# Side-chain replacements in a minibinder against ribonuclease VapC

The target was ribonuclease VapC from Actinomycetes.

Target sequence: MTLAVVDASVLAAFYAVDDSRRARIAERLSIGDTLFAPAHLDVEIVSALRGMALGIPELDRIVPEALAHLARFPIRRMPLSPLLNRAWELRDNLTVYDAAYVALAERLNAVLVTCDAKLANASGPECTFEQIA

Starting binder sequence: NEFIEELDEIVGKLREIIEEYEEIDEELEEEAEEEFEEELEEEGEELGEEEEEELYEEILFEKRKKVEAKLWREFAEGLKEIDELVRRYRRRQ

Folding the sequences together gives this model.
Amino acid sequence: MTLAVVDASVLAAFYAVDDSRRARIAERLSIGDTLFAPAHLDVEIVSALRGMALGIPELDRIVPEALAHLARFPIRRMPLSPLLNRAWELRDNLTVYDAAYVALAERLNAVLVTCDAKLANASGPECTFEQIA
Amino acid sequence: NEFIEELDEIVGKLREIIEEYEEIDEELEEEAEEEFEEELEEEGEELGEEEEEELYEEILFEKRKKVEAKLWREFAEGLKEIDELVRRYRRRQ
């Protein structure tokens, strides 16, 4: 059993139309790891789905089902308050949103699974990254 | 129009996937309740209310994790149908 933190870029790519990484993401998230994310994950995914629908407005029809799927998938949503001091320390290197994922991964000694190459290569984090490219 | 009609058909399939998971989840909740009651009998009746809630939620979470692969794969297949529809629509443009 391995612990993994999943960031918003992974789930955004999973739900995105015609993203070549979807099959690799589905495979990676299905291997039986215990999955975690900071509590703001869900709002970031709602924002990503909104962006998809702005590009092809008819696709707003899939959003309720995608949100239902996200809500039922067993990712442990973790409170933000224990992460705040470490996120502040990382503020010069990362957005606060990304820093929360790093802080959680460091706290859990978990791999941080991401599709974001800039995050995976950033200075400051002390966690291990797994980049899905 | 034809694009919207085909899209709505795929959305219906996604909805059916979600409904199937809701049925599976009801079964998992029943199984978690049974396992929770068995573990309470083994530990006696000395847990507080908060500790009992944590035990139940952990049992349920582990059961949900066992079905996660199905949830990813089935939904991904539905999303692949949307990809194909969008690609066909773009080729007509």

All structures and binding outcomes were computed rather than measured.

## Ile18Met and Glu58Asp

Ile18Met and Glu58Asp, when placed in the starting design, left predicted binding about where it was. In the binder's first helix, methionine lay against target Ala68, His69 and Arg72, just as isoleucine had. In the second helix, the shorter aspartate preserved the salt bridge to target Arg76. Similar chemistry apparently served equally well, and the starting design remained the incumbent, the best design so far and the parent of the next variant.

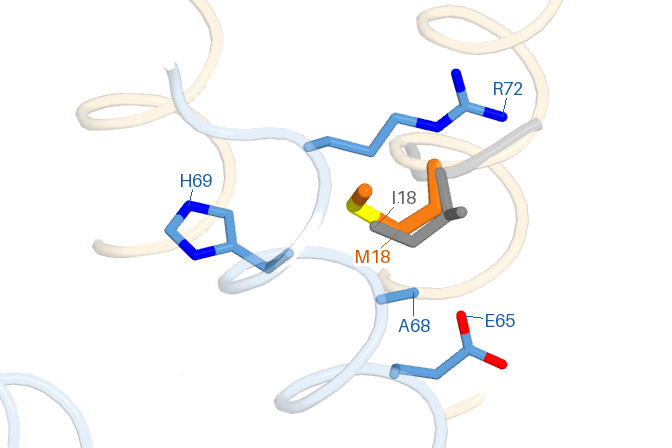
Ile18Met beside target Ala68, His69 and Arg72, with the old side chain in gray, the new one in orange and target residues in blue. In every panel, a dashed line is a polar contact in that particular model; the text counts only contacts that most of the models share.

## Glu68Arg

According to the prediction, Glu68Arg made the binder no better or worse at holding the target. The second-helix glutamate had rested on target Phe73 and Pro74. Arginine kept those contacts, reached target Leu35, formed a salt bridge with Asp33 and donated hydrogen bonds to the backbone of Leu29, Ile31 and Asp33. The richer contacts did not explain the unchanged outcome, and the replacement was not carried forward.

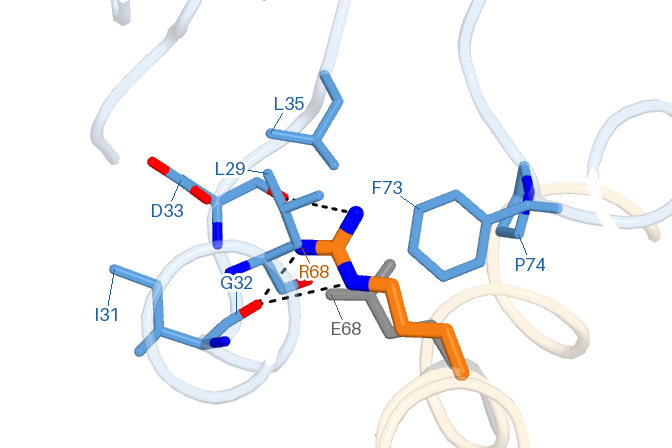
Glu68Arg with target Leu29, Ile31, Asp33, Leu35, Phe73 and Pro74.

## Leu71Tyr and Phe75Asn

Applied to the incumbent, Leu71Tyr and Phe75Asn were predicted to disfavor binding. Both lay in the second helix. Tyr71 stayed against target His69 and Phe73 but lacked the backbone hydrogen bond to His69. Binder Phe75 had spanned target Tyr15, Glu65, Ala66 and His69, whereas asparagine met only Phe14 and His69, hydrogen-bonding to the latter. A small amide may have been a poor substitute for a broad nonpolar ring, although either replacement could have caused the loss. Both were discarded.

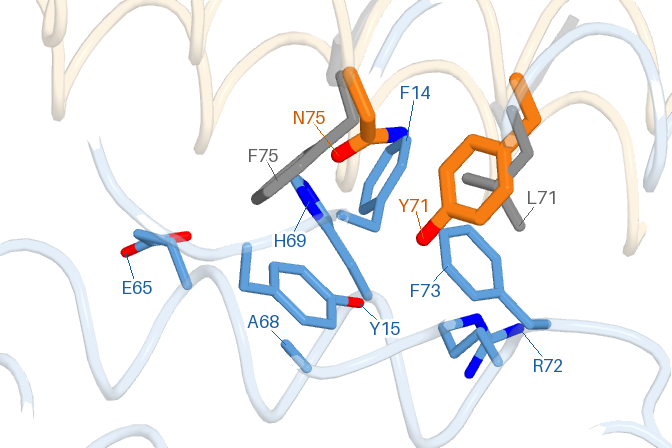
Leu71Tyr and Phe75Asn with target Phe14, Tyr15, Glu65, His69 and Phe73.

## Trp72Tyr and Ala76Val

With Trp72Tyr and Ala76Val in its second helix, the modelled binder performed like the incumbent. Tryptophan had covered a largely hydrophobic target patch formed by Leu11, Phe14, Ala26, Leu29, His69 and Phe73, and the smaller tyrosine no longer reached Leu11 or Ala26. Binder Val76 retained alanine's contact with target Phe14 but not with Arg22. The full bulk of tryptophan thus seemed dispensable, but the incumbent stood.

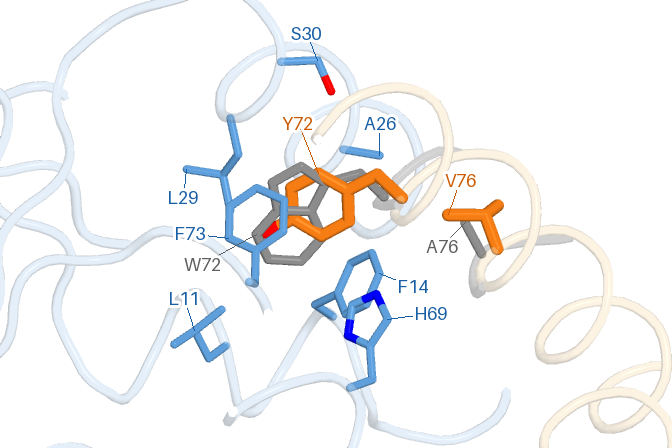
Trp72Tyr and Ala76Val with target Leu11, Phe14, Ala26, Leu29, His69 and Phe73.

## Glu62Asn and Trp72Arg

The variant carrying Glu62Asn and Trp72Arg roughly matched the incumbent in predicted affinity. Position 62, in the second helix, went from no lasting contact to grazing target Arg76. The binder's new Arg72 gave up target Leu11 and His69 but still lay along Phe14, Ala26, Leu29 and Phe73, and it hydrogen-bonded to Ser30 and the Leu29 backbone. Its aliphatic stem and polar tip may together have compensated for the missing ring. Neither replacement was kept.

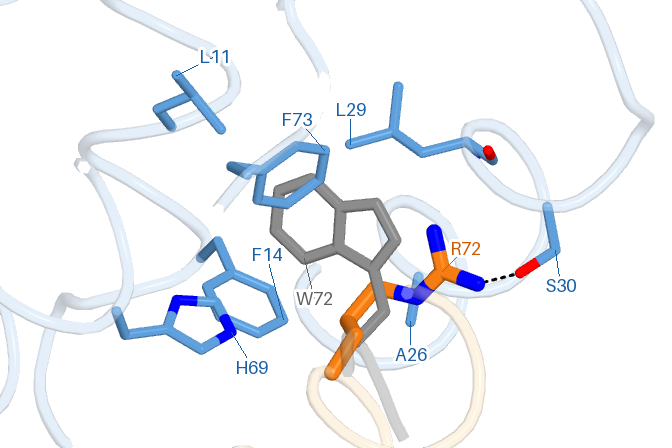
Trp72Arg with target Phe14, Ala26, Leu29, Ser30 and Phe73.

## Ala69Asn and Arg90Ala

In terms of binding the target, Ala69Asn and Arg90Ala were expected to leave the binder on par with the incumbent. Asparagine leaned on target Ser30 as alanine had. Near the end of the second helix, shortening Arg90 removed only a glancing contact with target Ile56. The interface hardly changed, and the incumbent was retained.

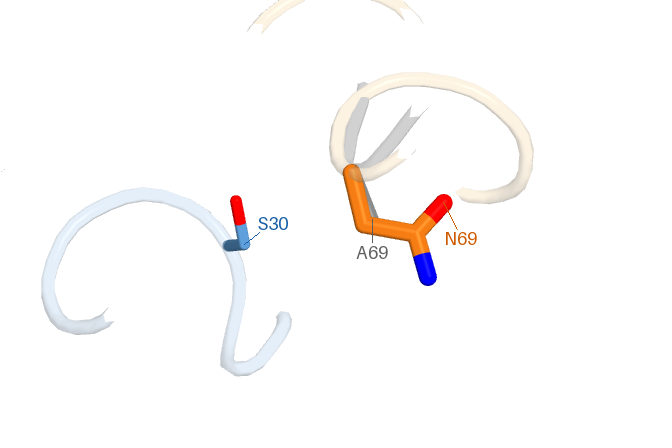
Ala69Asn next to target Ser30.

## Ala69Pro and Trp72Val

Ala69Pro and Trp72Val, when placed in the incumbent, shifted predicted binding favorably. Proline maintained the contact with target Ser30, while valine kept target Phe14, Ala26 and Phe73 and relinquished Leu11, Leu29 and His69. Farther away, binder Phe3 moved from target Glu58 to Ile56, binder Leu7 gained target Ile62, and binder Val86 gained target Leu59.

A smaller side chain, or a proline-induced adjustment of the second helix, may have let the binder settle into these hydrophobic contacts. Neither replacement was tested alone, so the credit belonged to the pair. This variant became the incumbent.

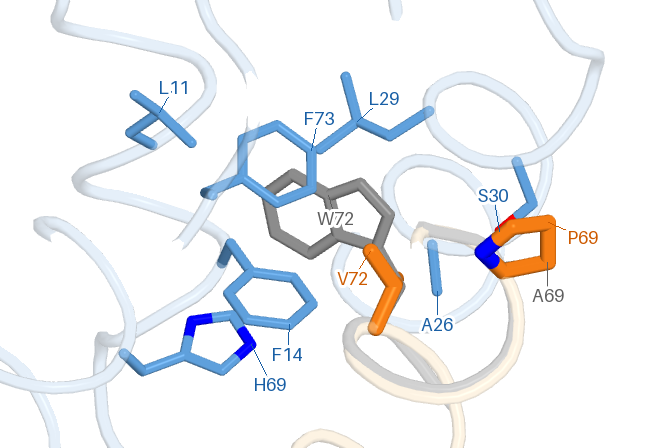
Ala69Pro and Trp72Val with target Phe14, Ala26, Leu29, Ser30 and Phe73.

## Ile4Asn and Phe75His

Ile4Asn and Phe75His made the binder worse at holding the target, according to the prediction. Early in the first helix, position 4 exchanged packing against target Glu58 for packing and a hydrogen bond with Arg61. Binder His75 retained target Tyr15 and His69 but lost Glu65 and Ala66, and the incumbent's newly acquired contacts with target Ile56, Leu59 and Ile62 disappeared. Greater polarity at either site could have been responsible. The pair was dropped.

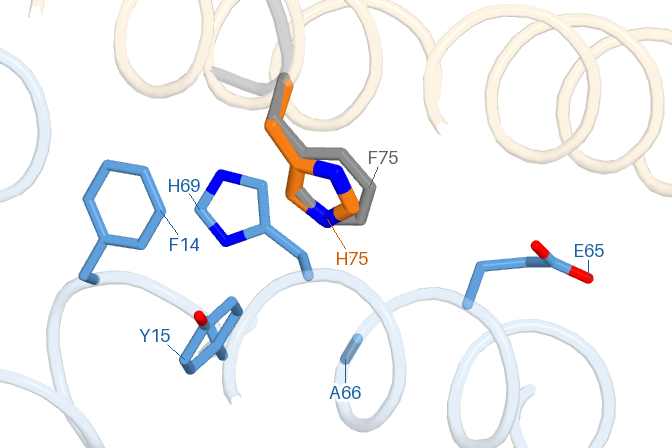
Phe75His with target Phe14, Tyr15, Glu65, Ala66 and His69.

## Phe3Tyr and Lys80Arg

Applied to the incumbent, Phe3Tyr and Lys80Arg were computed to be neutral for binding. At the start of the first helix, tyrosine left target Ile56 to lie against and hydrogen-bond with Glu58. Arg80, in the second helix, only brushed target Arg22, like the lysine before it. Binder Leu7 and Val86 lost some hydrophobic contacts, which may have offset the new bond. The incumbent was unchanged.

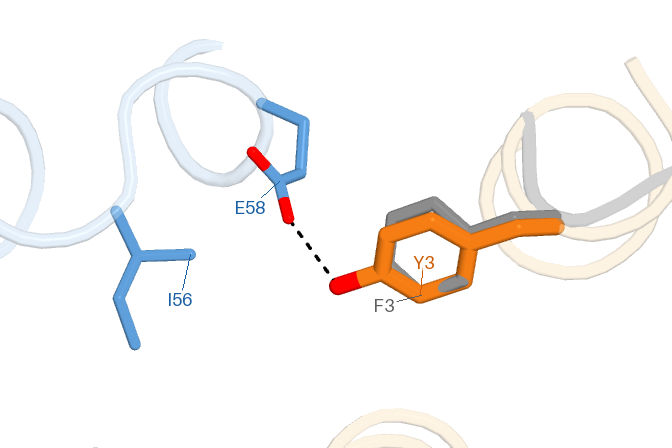
Phe3Tyr with target Ile56 and Glu58.

## Arg64Tyr and Lys65Tyr

With Arg64Tyr and Lys65Tyr in its second helix, the binder was predicted to underperform the incumbent. Position 64 remained at the fringe of target Pro74. Binder Lys65 had hydrogen-bonded to target Thr34, whereas tyrosine lay on Gly32 and Asp33 and bonded to their backbone. Elsewhere, binder Ile18 lost target Arg72, and binder Leu71 lost its backbone hydrogen bond to target His69. These losses may have outweighed the gains, which included a salt bridge from binder Asp25 to target Arg72. The variant was set aside.

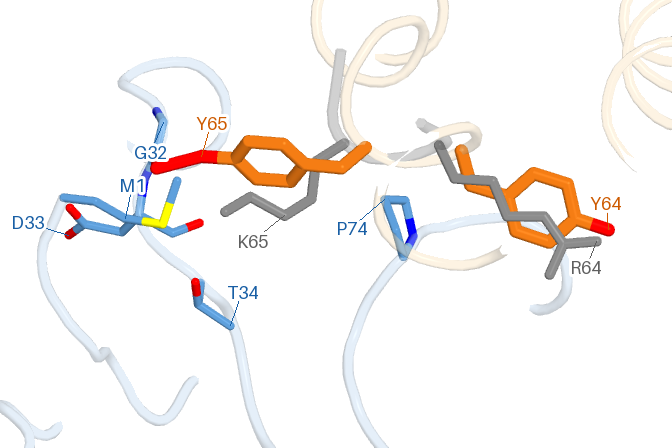
Arg64Tyr and Lys65Tyr with target Gly32, Asp33, Thr34 and Pro74.

## Glu22Met and Leu79Trp

The variant carrying Glu22Met and Leu79Trp showed a loss of predicted affinity. In the first helix, methionine still touched target Arg72 but could not reproduce glutamate's salt bridge. In the second, Leu79 had fitted against target Phe14, Tyr15 and Arg22. Tryptophan lost Phe14, extended to Ile62 and Ala66, and hydrogen-bonded to the target backbone at Tyr15 and Ala16. The bond from binder Leu71 to target His69 again vanished. The missing charge, the added bulk or both may have hurt, and neither replacement was retained.

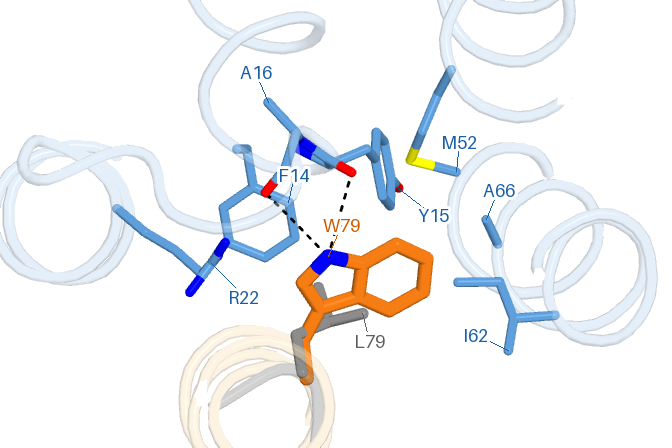
Leu79Trp with target Phe14, Tyr15, Ala16, Arg22, Ile62 and Ala66.

## Leu14Asp and Arg73Lys

In terms of predicted binding, Leu14Asp and Arg73Lys made the binder far inferior to the incumbent. The conservative exchange at position 73 in the second helix preserved a marginal contact with target Ser30. In the first helix, Leu14 had lain against target Glu65, while aspartate touched Ile62 instead. Several packing contacts along that helix were also lost. Leu14Asp was the likelier cause, though it was not isolated, because burying a carboxylate is costly, especially near another acid. The pair was rejected.

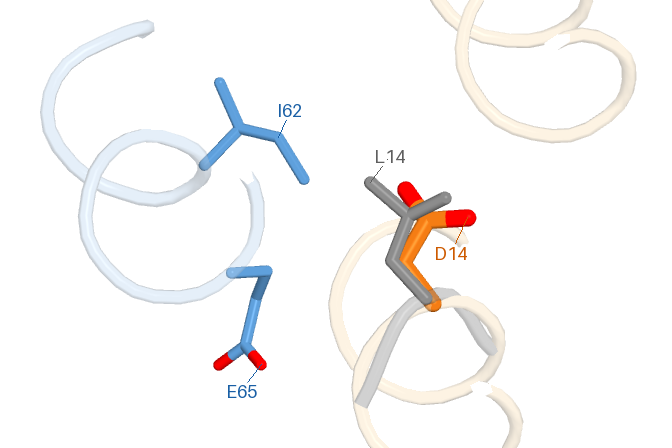
Leu14Asp with target Ile62 and Glu65.

## Glu68Arg alongside Pro69 and Val72

Glu68Arg, when placed in the incumbent that now carried Pro69 and Val72, shifted predicted binding favorably. As before, arginine kept glutamate's contacts with target Phe73 and Pro74 and added Leu35, the Asp33 salt bridge and backbone hydrogen bonds to Leu29, Ile31 and Asp33. This time it also bonded to the backbone of target Pro74. Nearby, binder Phe61, Arg64 and Val72 gained packing with target Ile75, Pro74 and Leu29, respectively.

A guanidinium group suits loops that offer backbone carbonyls beside an acidic side chain. Since the same replacement had been neutral in the starting design, its benefit appeared to depend on the neighboring replacements, perhaps because they allowed a closer fit. This variant became the incumbent.

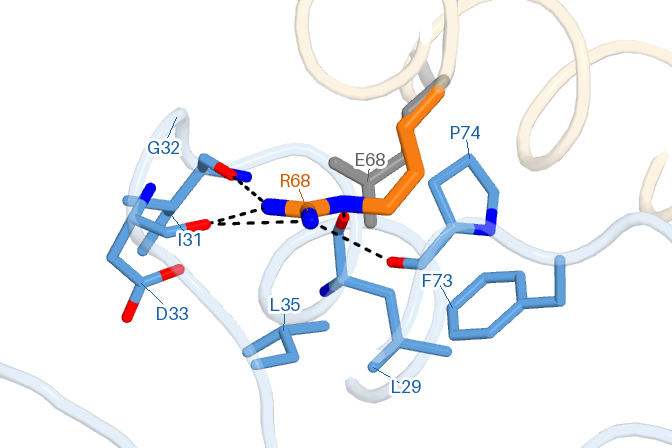
Glu68Arg with target Leu29, Ile31, Asp33, Leu35, Phe73 and Pro74.

## Tyr21Gln

According to the prediction, Tyr21Gln left the binder about as good at holding the target. Both side chains reached from the first helix to target Arg72, suggesting that the ring was not essential. Salt bridges appeared from binder Asp25 to target Arg72 and from binder Arg90 to target Asp18, while binder Ile18 lost target Arg72. The replacement was not adopted.

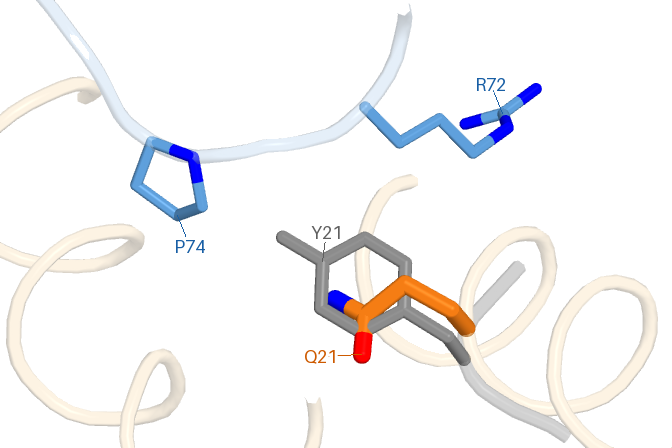
Tyr21Gln with target Arg72 and Pro74.

## Lys80Asp

Applied to the incumbent, Lys80Asp was neutral for modelled binding. The second-helix lysine had scarcely met target Arg22, whereas aspartate formed a salt bridge with it. The attraction may have done little more than repay the cost of displacing water, particularly as binder Asp83 already paired with that arginine. The incumbent kept its lysine.

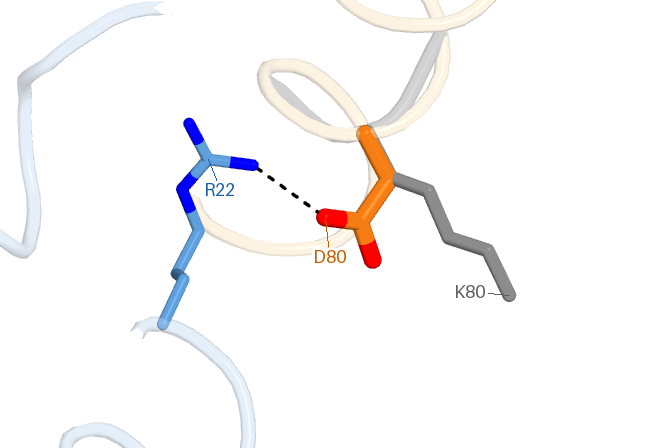
Lys80Asp next to target Arg22.

## Pro69Asn and Phe75Val

With Pro69Asn and Phe75Val, the binder fell far short of the incumbent in predicted binding. Asparagine stayed on target Ser30 and added a hydrogen bond to it. Valine touched target Phe14 and His69 but lost the ring's contacts with Tyr15, Glu65 and Ala66, and the first helix lost contacts with target Ile56, Ile62 and Ala68. Removing Phe75 plausibly left a gap, although removing proline may also have undone the earlier gain. Neither replacement was kept.

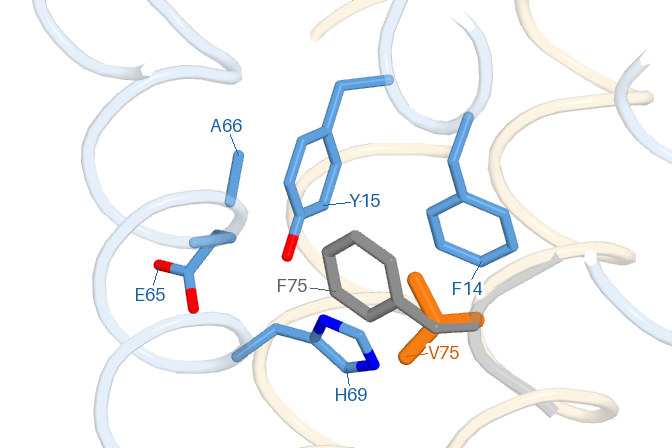
Phe75Val with target Phe14, Tyr15, Glu65, Ala66 and His69.

## The final design and the target's preferences

The best design combined Glu68Arg, Ala69Pro and Trp72Val. It was predicted to bind far better than the starting design, and its interface was modelled with confidence.

Final binder sequence: NEFIEELDEIVGKLREIIEEYEEIDEELEEEAEEEFEEELEEEGEELGEEEEEELYEEILFEKRKKVRPKLVREFAEGLKEIDELVRRYRRRQ

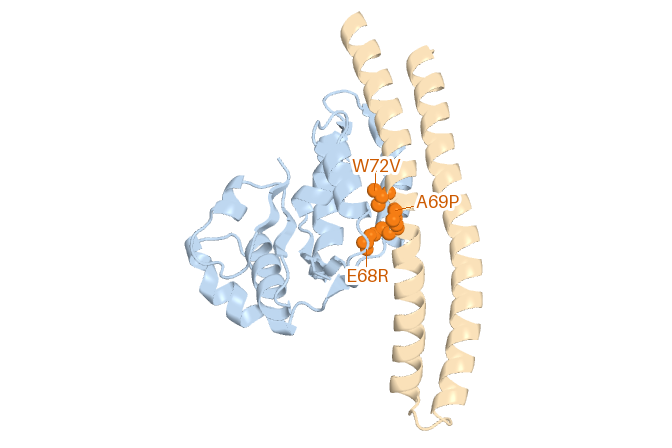
The final complex, with the target in pale blue, the binder in pale orange and the side chains of binder Arg68, Pro69 and Val72 as orange spheres.

The predictions favored a nonpolar face spread across both binder helices. In the first, Phe3, Leu7 and Val11 covered the target around Ile56, Leu59 and Ile62, while Leu14 lay against target Glu65. In the second, aromatic Phe75 and aliphatic Leu79 together covered target Phe14, Tyr15, Ala66 and His69. The improvements came from pairing proline at 69 with a compact valine at 72 and, in that setting, placing arginine at 68 to engage target Asp33 and the surrounding backbone. Complementary charges bordered this face, with binder Asp8, Arg15, Glu22, Glu58, Asp83 and Arg87 meeting target Arg61, Glu65, Arg72, Arg76, Arg22 and Asp18, respectively, though none of these bridges was tested alone.

The predictions argued most strongly against an acid at binder position 14 and a smaller or more polar residue at 75. They also disfavored tyrosines at 64 and 65, and tryptophan at 79 combined with loss of the acid at 22. Each warning rested on paired replacements. Binder positions 21 and 80 tolerated quite different chemistry, and extra hydrogen bonds or salt bridges often brought no advantage. Both favored steps preserved Leu14, Phe75 and Leu79 while adding nonpolar contacts elsewhere along the interface.